Side-chain changes in a nanobody directed at a cassava HMA domain

The nanobody covered a patch of its target, an HMA domain-containing protein from Manihot esculenta (cassava), where one face of a helix runs into a short loop and a neighbouring β-strand.

Target sequence: MTKKKMVIKVFMNGNSKTRSKALQIAVTTNGVQSAALGEKDKDQLEVVGEGVDAVKLIASLRKKLAKWPCLTYILPKTQVHAELLNMKDVEEKK

Starting nanobody: EVQLLESGGGLVQPGGSLRLSCAASGRTSNIYAMAWFRQAPGKERELVSEIFYDGATAYADSVKGRFTISRDNSKNTLYLQMNSLKPEDTAVYYCNAIQYRDGYWRPYWGQGTLVTVSS

Computed backbone of the complex, before any changes:
């Protein structure tokens, strides 16, 4: 079982509380060891873990962010979009 | 590296109360949020309640009005006051902390404390 890095695009309309909630959802997903915002694109999540089910992670982001109260306050019909952009094995010594 | 140790679980009758504690030790600076999760046999782990660094709280719909999360920063201890307990609240309760350090968000988990609500 190898450590993998996933890059996930989450369109959150620049909302910093929604970004923080997305990170919280990601790091509490089974197998996740760490997460960060993309350096250049703050609508990207960089998630690292072992044994992480990427399909389940994406589904969890979509479902739980749609229920987040701050999101409904900003826009009643805010589209919560999350998609996997990239997944690759993480080599040790990096 | 944050160590979390839960306590306060036990057997209680429906309608009863329990108070869970979670002592945090180690490098406890820069904790973004702490939370209680629970996992009943055969079910996925679910969020029960959370408290953020700014004091904001949130609760699962199933526990609103019955559970209260709080934190004593001077003791690095997280609490969950559970009132009006129901058999459906039976689960292992886990303490969680999320630390932001070196540009990364990292989760820490306790070993869990068992709460059994039965008549």
């Amino acid at each position: 079982m190898t450590k993998k890095k996933m890059v996930i695009k989450v369109f959150m309309n620049g909302n910093s509380k929604t970004r923080s909630k997305a990170l919280q959802i990601a790091v509490t997903t089974n197998g996740v060891q760490s997460a960060a915002l993309g350096e250049k694109d703050k609508d990207q999540l960089e998630v690292v873990g072992e044994g992480v089910d990427a399909v389940k992670l994406i589904a969890s982001l979509r479902k739980k962010l749609a229920k987040w109260p701050c999101l409904t306050y900003i826009l009643p019909k805010t589209q919560v979009h999350a998609e996997l952009l990239n997944m690759k094995d993480v080599e040790e010594k990096k | 590296e944050v160590q979390l140790l839960e306590s306060g679980g036990g057997l209680v009758q429906p309608g009863g109360s329990l108070r869970l504690s979670c002592a945090a030790s180690g490098r406890t600076s820069n904790i973004y949020a702490m939370a209680w999760f629970r996992q009943a046999p055969g079910k996925e782990r679910e969020l029960v309640s959370e408290i953020f660094y700014d004091g904001a709280t949130a609760y699962a719909d199933s526990v609103k009005g019955r559970f209260t999360i709080s934190r004593d920063n001077s003791k690095n201890t997280l609490y969950l006051q559970m009132n009006s307990l129901k058999p459906e609240d039976t689960a292992v309760y886990y303490c969680n902390a999320i630390q932001y350090r070196d540009g990364y968000w990292r989760p820490y988990w306790g070993q869990g404390t068992l709460v059994t609500v039965s008549s």

Residues are numbered sequentially along each chain, without an antibody numbering scheme. All structures and outcomes here came from computational prediction, and none was measured in an experiment.

The target's helix presented Ser20, Lys21, Leu23, Gln24, Val27 and Thr28, and its strand presented Gln33 to Ala36. The binder's CDR3 spanned both, with Trp105 lying against Ser20 and Leu23 and forming a backbone-to-backbone hydrogen bond with Ala35. From the binder's framework, Phe37 and Trp109 rested on Thr28, Arg45 hydrogen-bonded to the Thr28 backbone, and Glu44 formed a salt bridge with the target's Lys56. Each mutant was built on and compared with the reference, the best design up to that point.

1. Y32H changed Tyr32 in the binder's CDR1, which lay against Ser20 on the target helix. The prediction made it a likely setback. His32 only grazed Ser20, probably because its smaller, more polar ring filled the space less well. The starting design remained the reference.

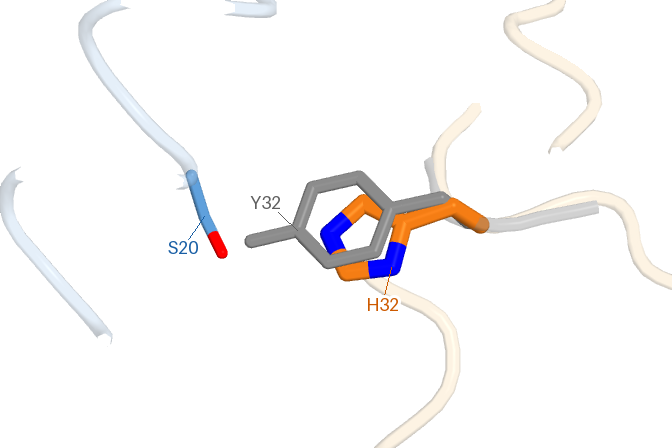
Y32H beside the target's Ser20, with the old side chain in gray, the new one in orange and target residues in blue, as in the other close-ups. These views use one predicted model apiece and draw its polar contacts as dashes; some don't hold up in repeat predictions, and the text doesn't count them.

2. I98P changed Ile98 in CDR3, whose branched side chain sat against the target's Gln24, Val27 and Thr28. It was flagged for a possible large loss of predicted affinity and was dropped. The mutant could not be placed reliably on the target. Proline has less reach than isoleucine and lacks a backbone NH, so it may have both uncovered the helix and distorted the base of the loop.

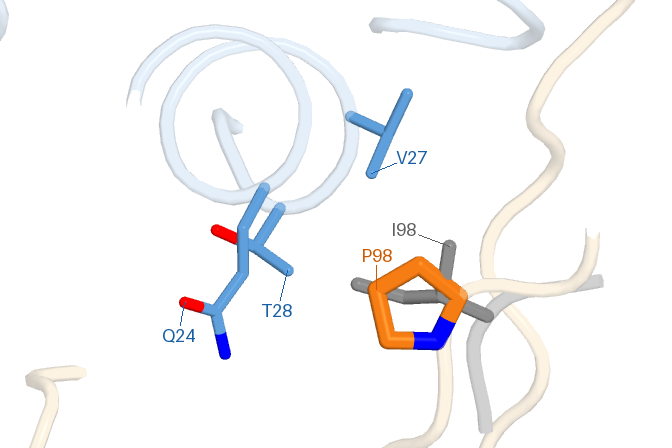
I98P with the target's Gln24, Val27 and Thr28.

3. D102G+R106Y+P107S altered CDR3, where Asp102 had no lasting target contact, Arg106 lay along the target's Ser34, and Pro107 rested against Val27 and Gln33. The set was annotated as strongly affinity-reducing in the prediction and was not kept. No dependable binding geometry emerged. Losing proline while gaining glycine could have loosened the loop, but this mutant alone could not show which change mattered.

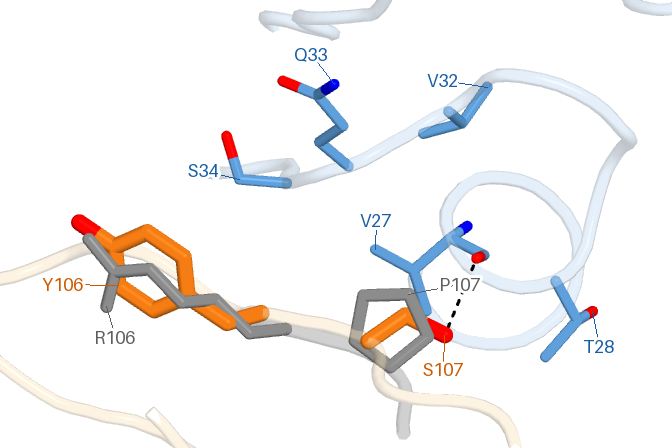
P107S and R106Y with the target's Val27, Thr28, Val32, Gln33 and Ser34.

4. E50F+I98R+R106Q replaced Glu50 in CDR2, which formed a salt bridge with the target's Lys21 and a hydrogen bond with Gln24, together with Ile98 on the helix and Arg106 beside Ser34. In the model this variant looked like a far worse binder than the reference, which stayed in place. Its position on the target was uncertain. Phenylalanine cannot make the polar bonds of glutamate, and arginine would bring a charge next to the nonpolar Val27; either could have contributed.

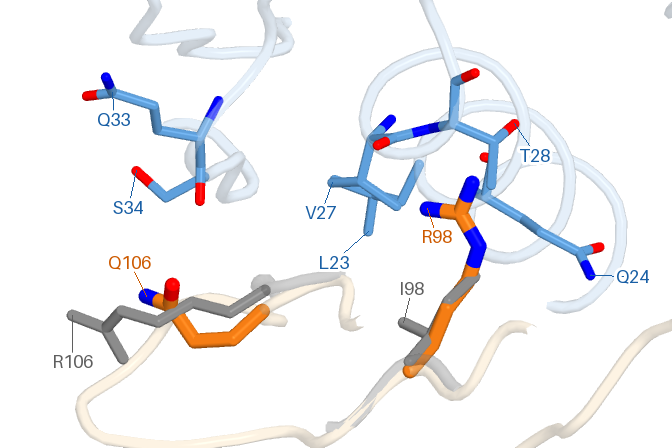
I98R and R106Q, laid onto the earlier design's pose, with the target's Leu23, Gln24, Val27, Thr28, Gln33 and Ser34.

5. P107S changed only the CDR3 proline that touched the target's Val27 and Gln33. Our model suggested that it severely hindered recognition of the target, and it was discarded. Again no trustworthy complex was obtained. Serine is flexible and polar, and perhaps suited neither the loop's shape nor the Val27 surface. This change would have been enough to account for the result of mutant 3.

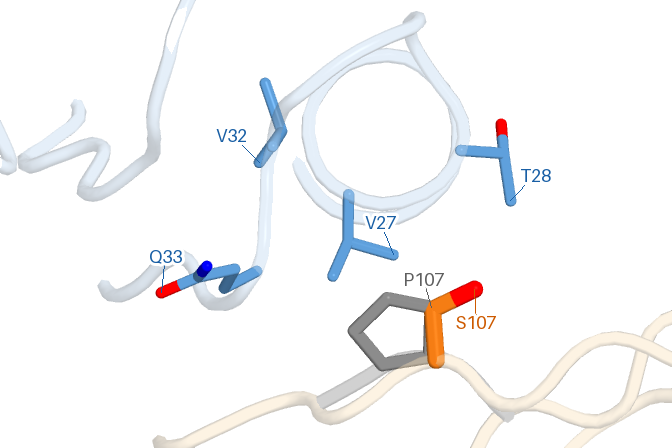
P107S with the target's Val27, Thr28, Val32 and Gln33.

6. P107Y put an aromatic ring in place of the same proline, next to Val27 and Gln33. This was likely a major setback for predicted binding, so Pro107 stayed. The model found no convincing placement for the mutant. Tyrosine may simply have been too large for the space between the target's helix and strand.

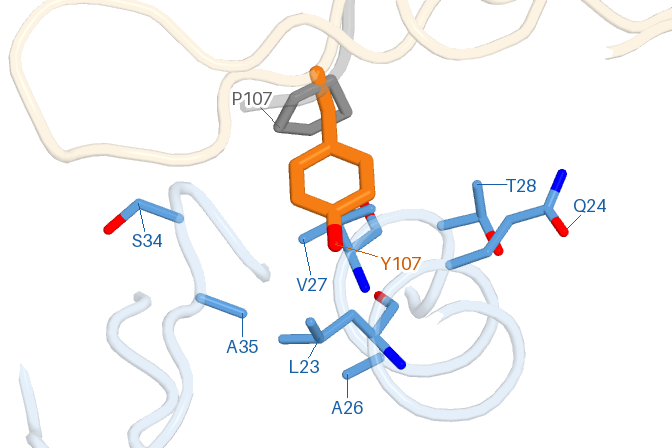
P107Y, laid onto the earlier design's pose, with the target's Leu23, Gln24, Ala26, Val27, Thr28, Ser34 and Ala35.

7. F52Y+Y104W+P107A changed Phe52 in CDR2, which brushed the target's Gln24, Tyr104 in CDR3, which touched Ala36, and Pro107 by Val27 and Gln33. The flag was for little or no change in predicted affinity, and the set was not adopted. Tyr52 hydrogen-bonded to Gln24, and Trp104 spread over the target's Ser34, Ala35, Ala36, Glu46 and Val48. Ala107 kept Val27 but lost Gln33. Gains and losses may have cancelled, and a small nonpolar residue at 107 was evidently tolerable in this company.

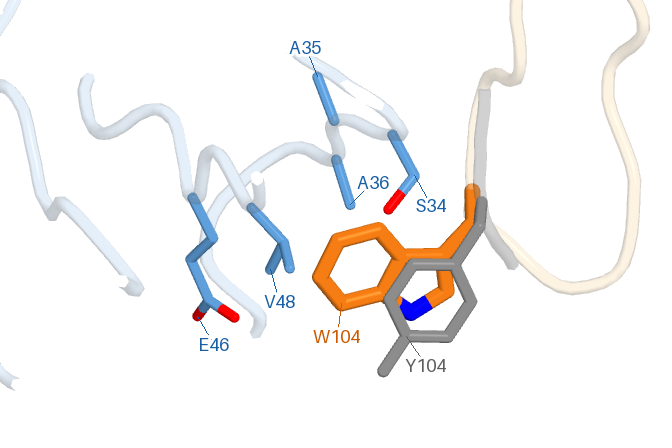
Y104W with the target's Ser34, Ala35, Ala36, Glu46 and Val48.

8. N96S shortened Asn96, at the base of CDR3, which made only glancing contact with the target's Thr28. The computed annotation was strongly affinity-reducing, and the change was left behind. The mutant had no well-defined position on the target. So light a contact did not explain so large an effect; the amide may have helped support the loop.

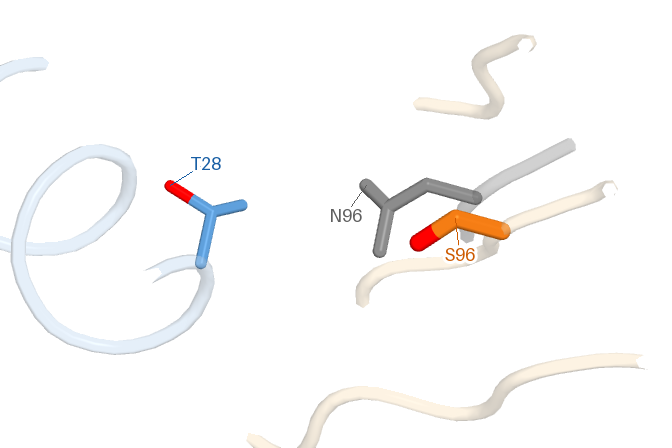
N96S with the target's Thr28.

9. F52W+N96K+P107N replaced Phe52 and Asn96, which lightly touched the target's Gln24 and Thr28 respectively, and Pro107 against Val27 and Gln33. The variant looked like a much weaker binder in the prediction, and the reference was unchanged. The complex could not be modelled with confidence. A polar residue at 107 and a charge under CDR3 were both plausible causes, but neither could be separated from the bulkier ring at 52.

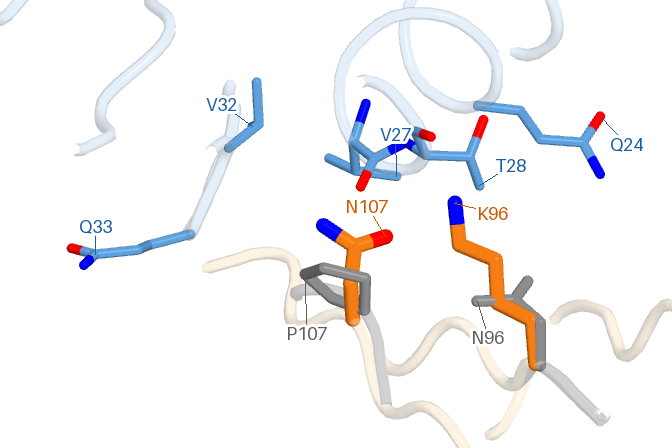
P107N and N96K, laid onto the earlier design's pose, with the target's Gln24, Val27, Thr28, Val32 and Gln33.

10. R101G removed the side chain of Arg101, a CDR3 residue with no persistent target contact. Our model suggested that this enhanced recognition, and the mutant became the reference. Gly101 made no persistent contact either, so the contacts offered no explanation. Glycine may have let the loop turn more easily, or removing the positive charge may have helped near a lysine-rich target.

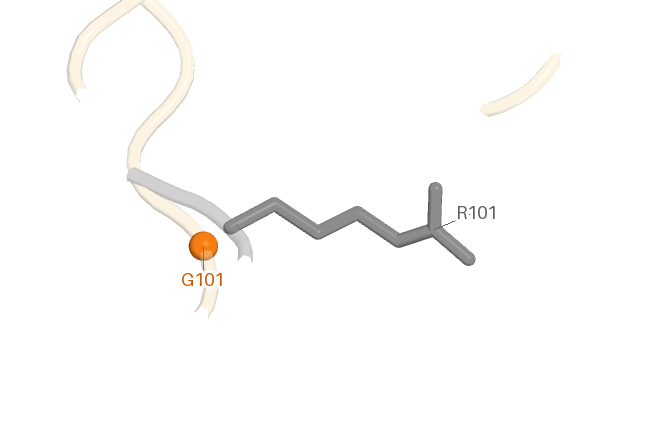
R101G, with no target residue close enough to be drawn.

11. Y104W, now on the Gly101 background, enlarged the CDR3 ring that touched the target's Ala36. It was likely an improvement in predicted binding and was carried forward. Trp104 covered Ser34, Ala35 and Ala36 and reached Glu46 and Val48 in the target's sheet, although the binder's Phe52 eased away from Gln24. The small side chains along this strand probably left a shallow surface that suited a broad indole. In mutant 7, the accompanying changes or the different background may have masked this benefit.

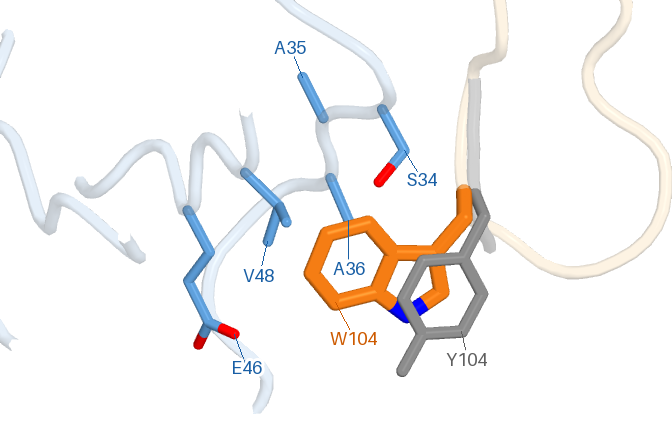
Y104W on the Gly101 background, with the target's Ser34, Ala35, Ala36, Glu46 and Val48.

12. E50D+F52Q+P107Y changed Glu50, which in this reference hydrogen-bonded to the target's Gln24, Phe52, which skimmed the same residue, and Pro107 at Val27 and Gln33. It drew a flag for a possible steep fall in predicted affinity and was set aside. No reliable arrangement of the two proteins was found. P107Y had behaved similarly alone, so little could be learned about the CDR2 changes.

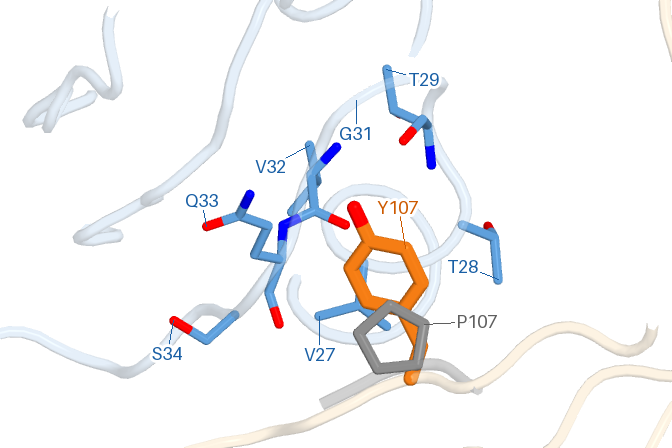
P107Y, laid onto the earlier design's pose, with the target's Val27, Thr28, Thr29, Gly31, Val32, Gln33 and Ser34.

13. N96Q lengthened the amide side chain that just reached the target's Thr28. It was annotated as affinity-neutral in the model, and the reference kept Asn96. Gln96 formed a hydrogen bond with Thr28, while the binder's Trp105 lost contact with Gln24, possibly an even trade. Set beside N96S, this suggested that the position accepted an amide of either length better than a short hydroxyl.

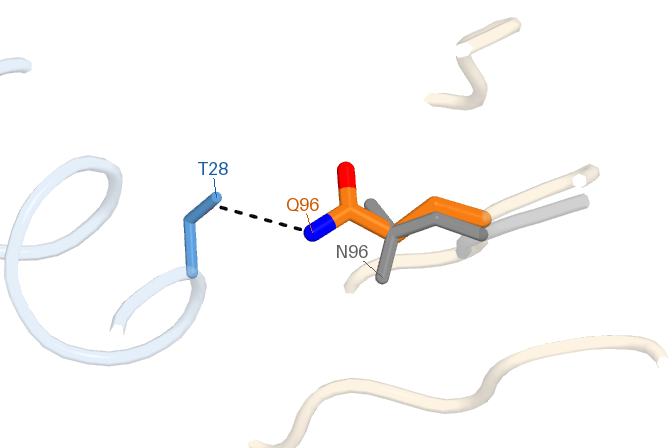
N96Q with the target's Thr28.

14. E50N removed the charge from the CDR2 residue that hydrogen-bonded to the target's Gln24. As modelled, the variant looked like neither a better nor a worse binder, and it was not retained. Asn50 preserved the hydrogen bond; the binder's Phe52 settled against Gln24 while Trp105 moved off it. A polar partner for Gln24 appeared sufficient here, without a negative charge.

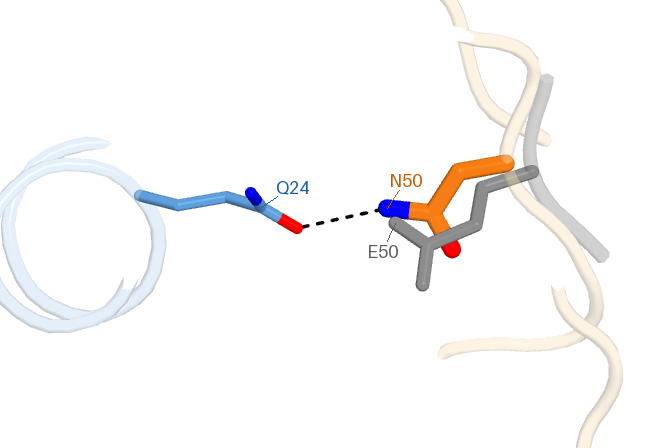
E50N with the target's Gln24.

15. F52Y added a hydroxyl to the CDR2 ring that sat at the fringe of the target's Gln24. Our model suggested no real effect on recognition, so Phe52 stayed. Tyr52 hydrogen-bonded to Gln24, and the binder's Glu50 regained its salt bridge with Lys21. Such polar bonds may have done little more than replace bonds to water.

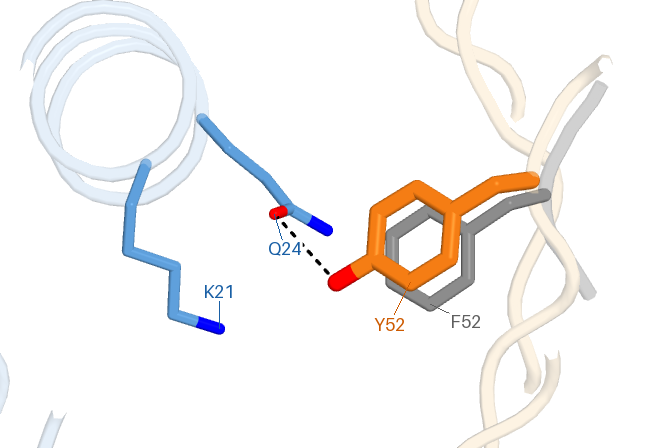
F52Y with the target's Lys21 and Gln24.

16. N96Q+Y100V+R106Y changed CDR3 at Asn96, which grazed the target's Thr28, Tyr100, which had no stable target contact, and Arg106, which lay along Ser34. The set was likely an improvement in predicted binding and became the reference. Gln96 hydrogen-bonded to Thr28, Val100 stayed without a stable contact, and Tyr106 rested on Ser34, while Trp104 lost its contact with Glu46. Since N96Q alone had been neutral, the gain probably involved Val100, Tyr106 or the combination, but no single change could be credited.

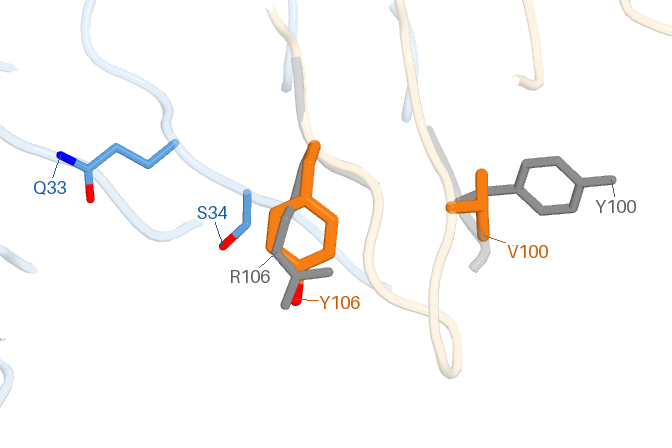
R106Y and Y100V with the target's Gln33 and Ser34.

Mutant 16 was the best design overall, carrying N96Q+Y100V+R101G+Y104W+R106Y, all in CDR3. It was predicted to bind far better than the starting nanobody, with a confidently modelled interface.

Final nanobody: EVQLLESGGGLVQPGGSLRLSCAASGRTSNIYAMAWFRQAPGKERELVSEIFYDGATAYADSVKGRFTISRDNSKNTLYLQMNSLKPEDTAVYYCQAIQVGDGWWYPYWGQGTLVTVSS

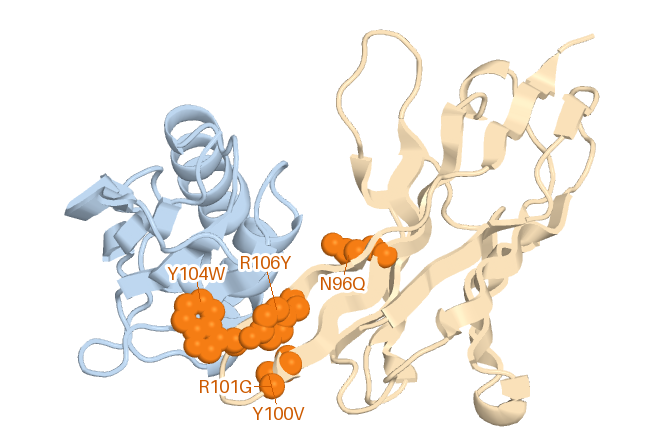
The whole final complex, with the target in pale blue, the binder in pale orange and the side chains that differ from the start as orange spheres.

For this target, the predictions favored a binder that covered the helix with nonpolar side chains and the adjacent sheet with a broad aromatic ring. The binder's Ile98 on Gln24 and Val27, Pro107 on Val27 and Gln33, and Trp104 over Ser34 to Ala36 and Val48 supplied much of that cover. Trp105, with its backbone bond to Ala35, and the framework residues Phe37, Arg45 and Trp109 around Thr28 remained in the interface, though they were never varied.

The predictions also favored tyrosine over histidine at binder position 32, an amide at 96, and glycine over arginine at 101. Glutamate or asparagine at 50 served the target's Gln24 about equally, as did phenylalanine or tyrosine at 52, while Val100 and Tyr106 were supported only as part of a set. They argued against proline at 98, serine at 96, and polar or bulky replacements for Pro107, and gave no reason to expect stronger binding from an added hydrogen bond alone.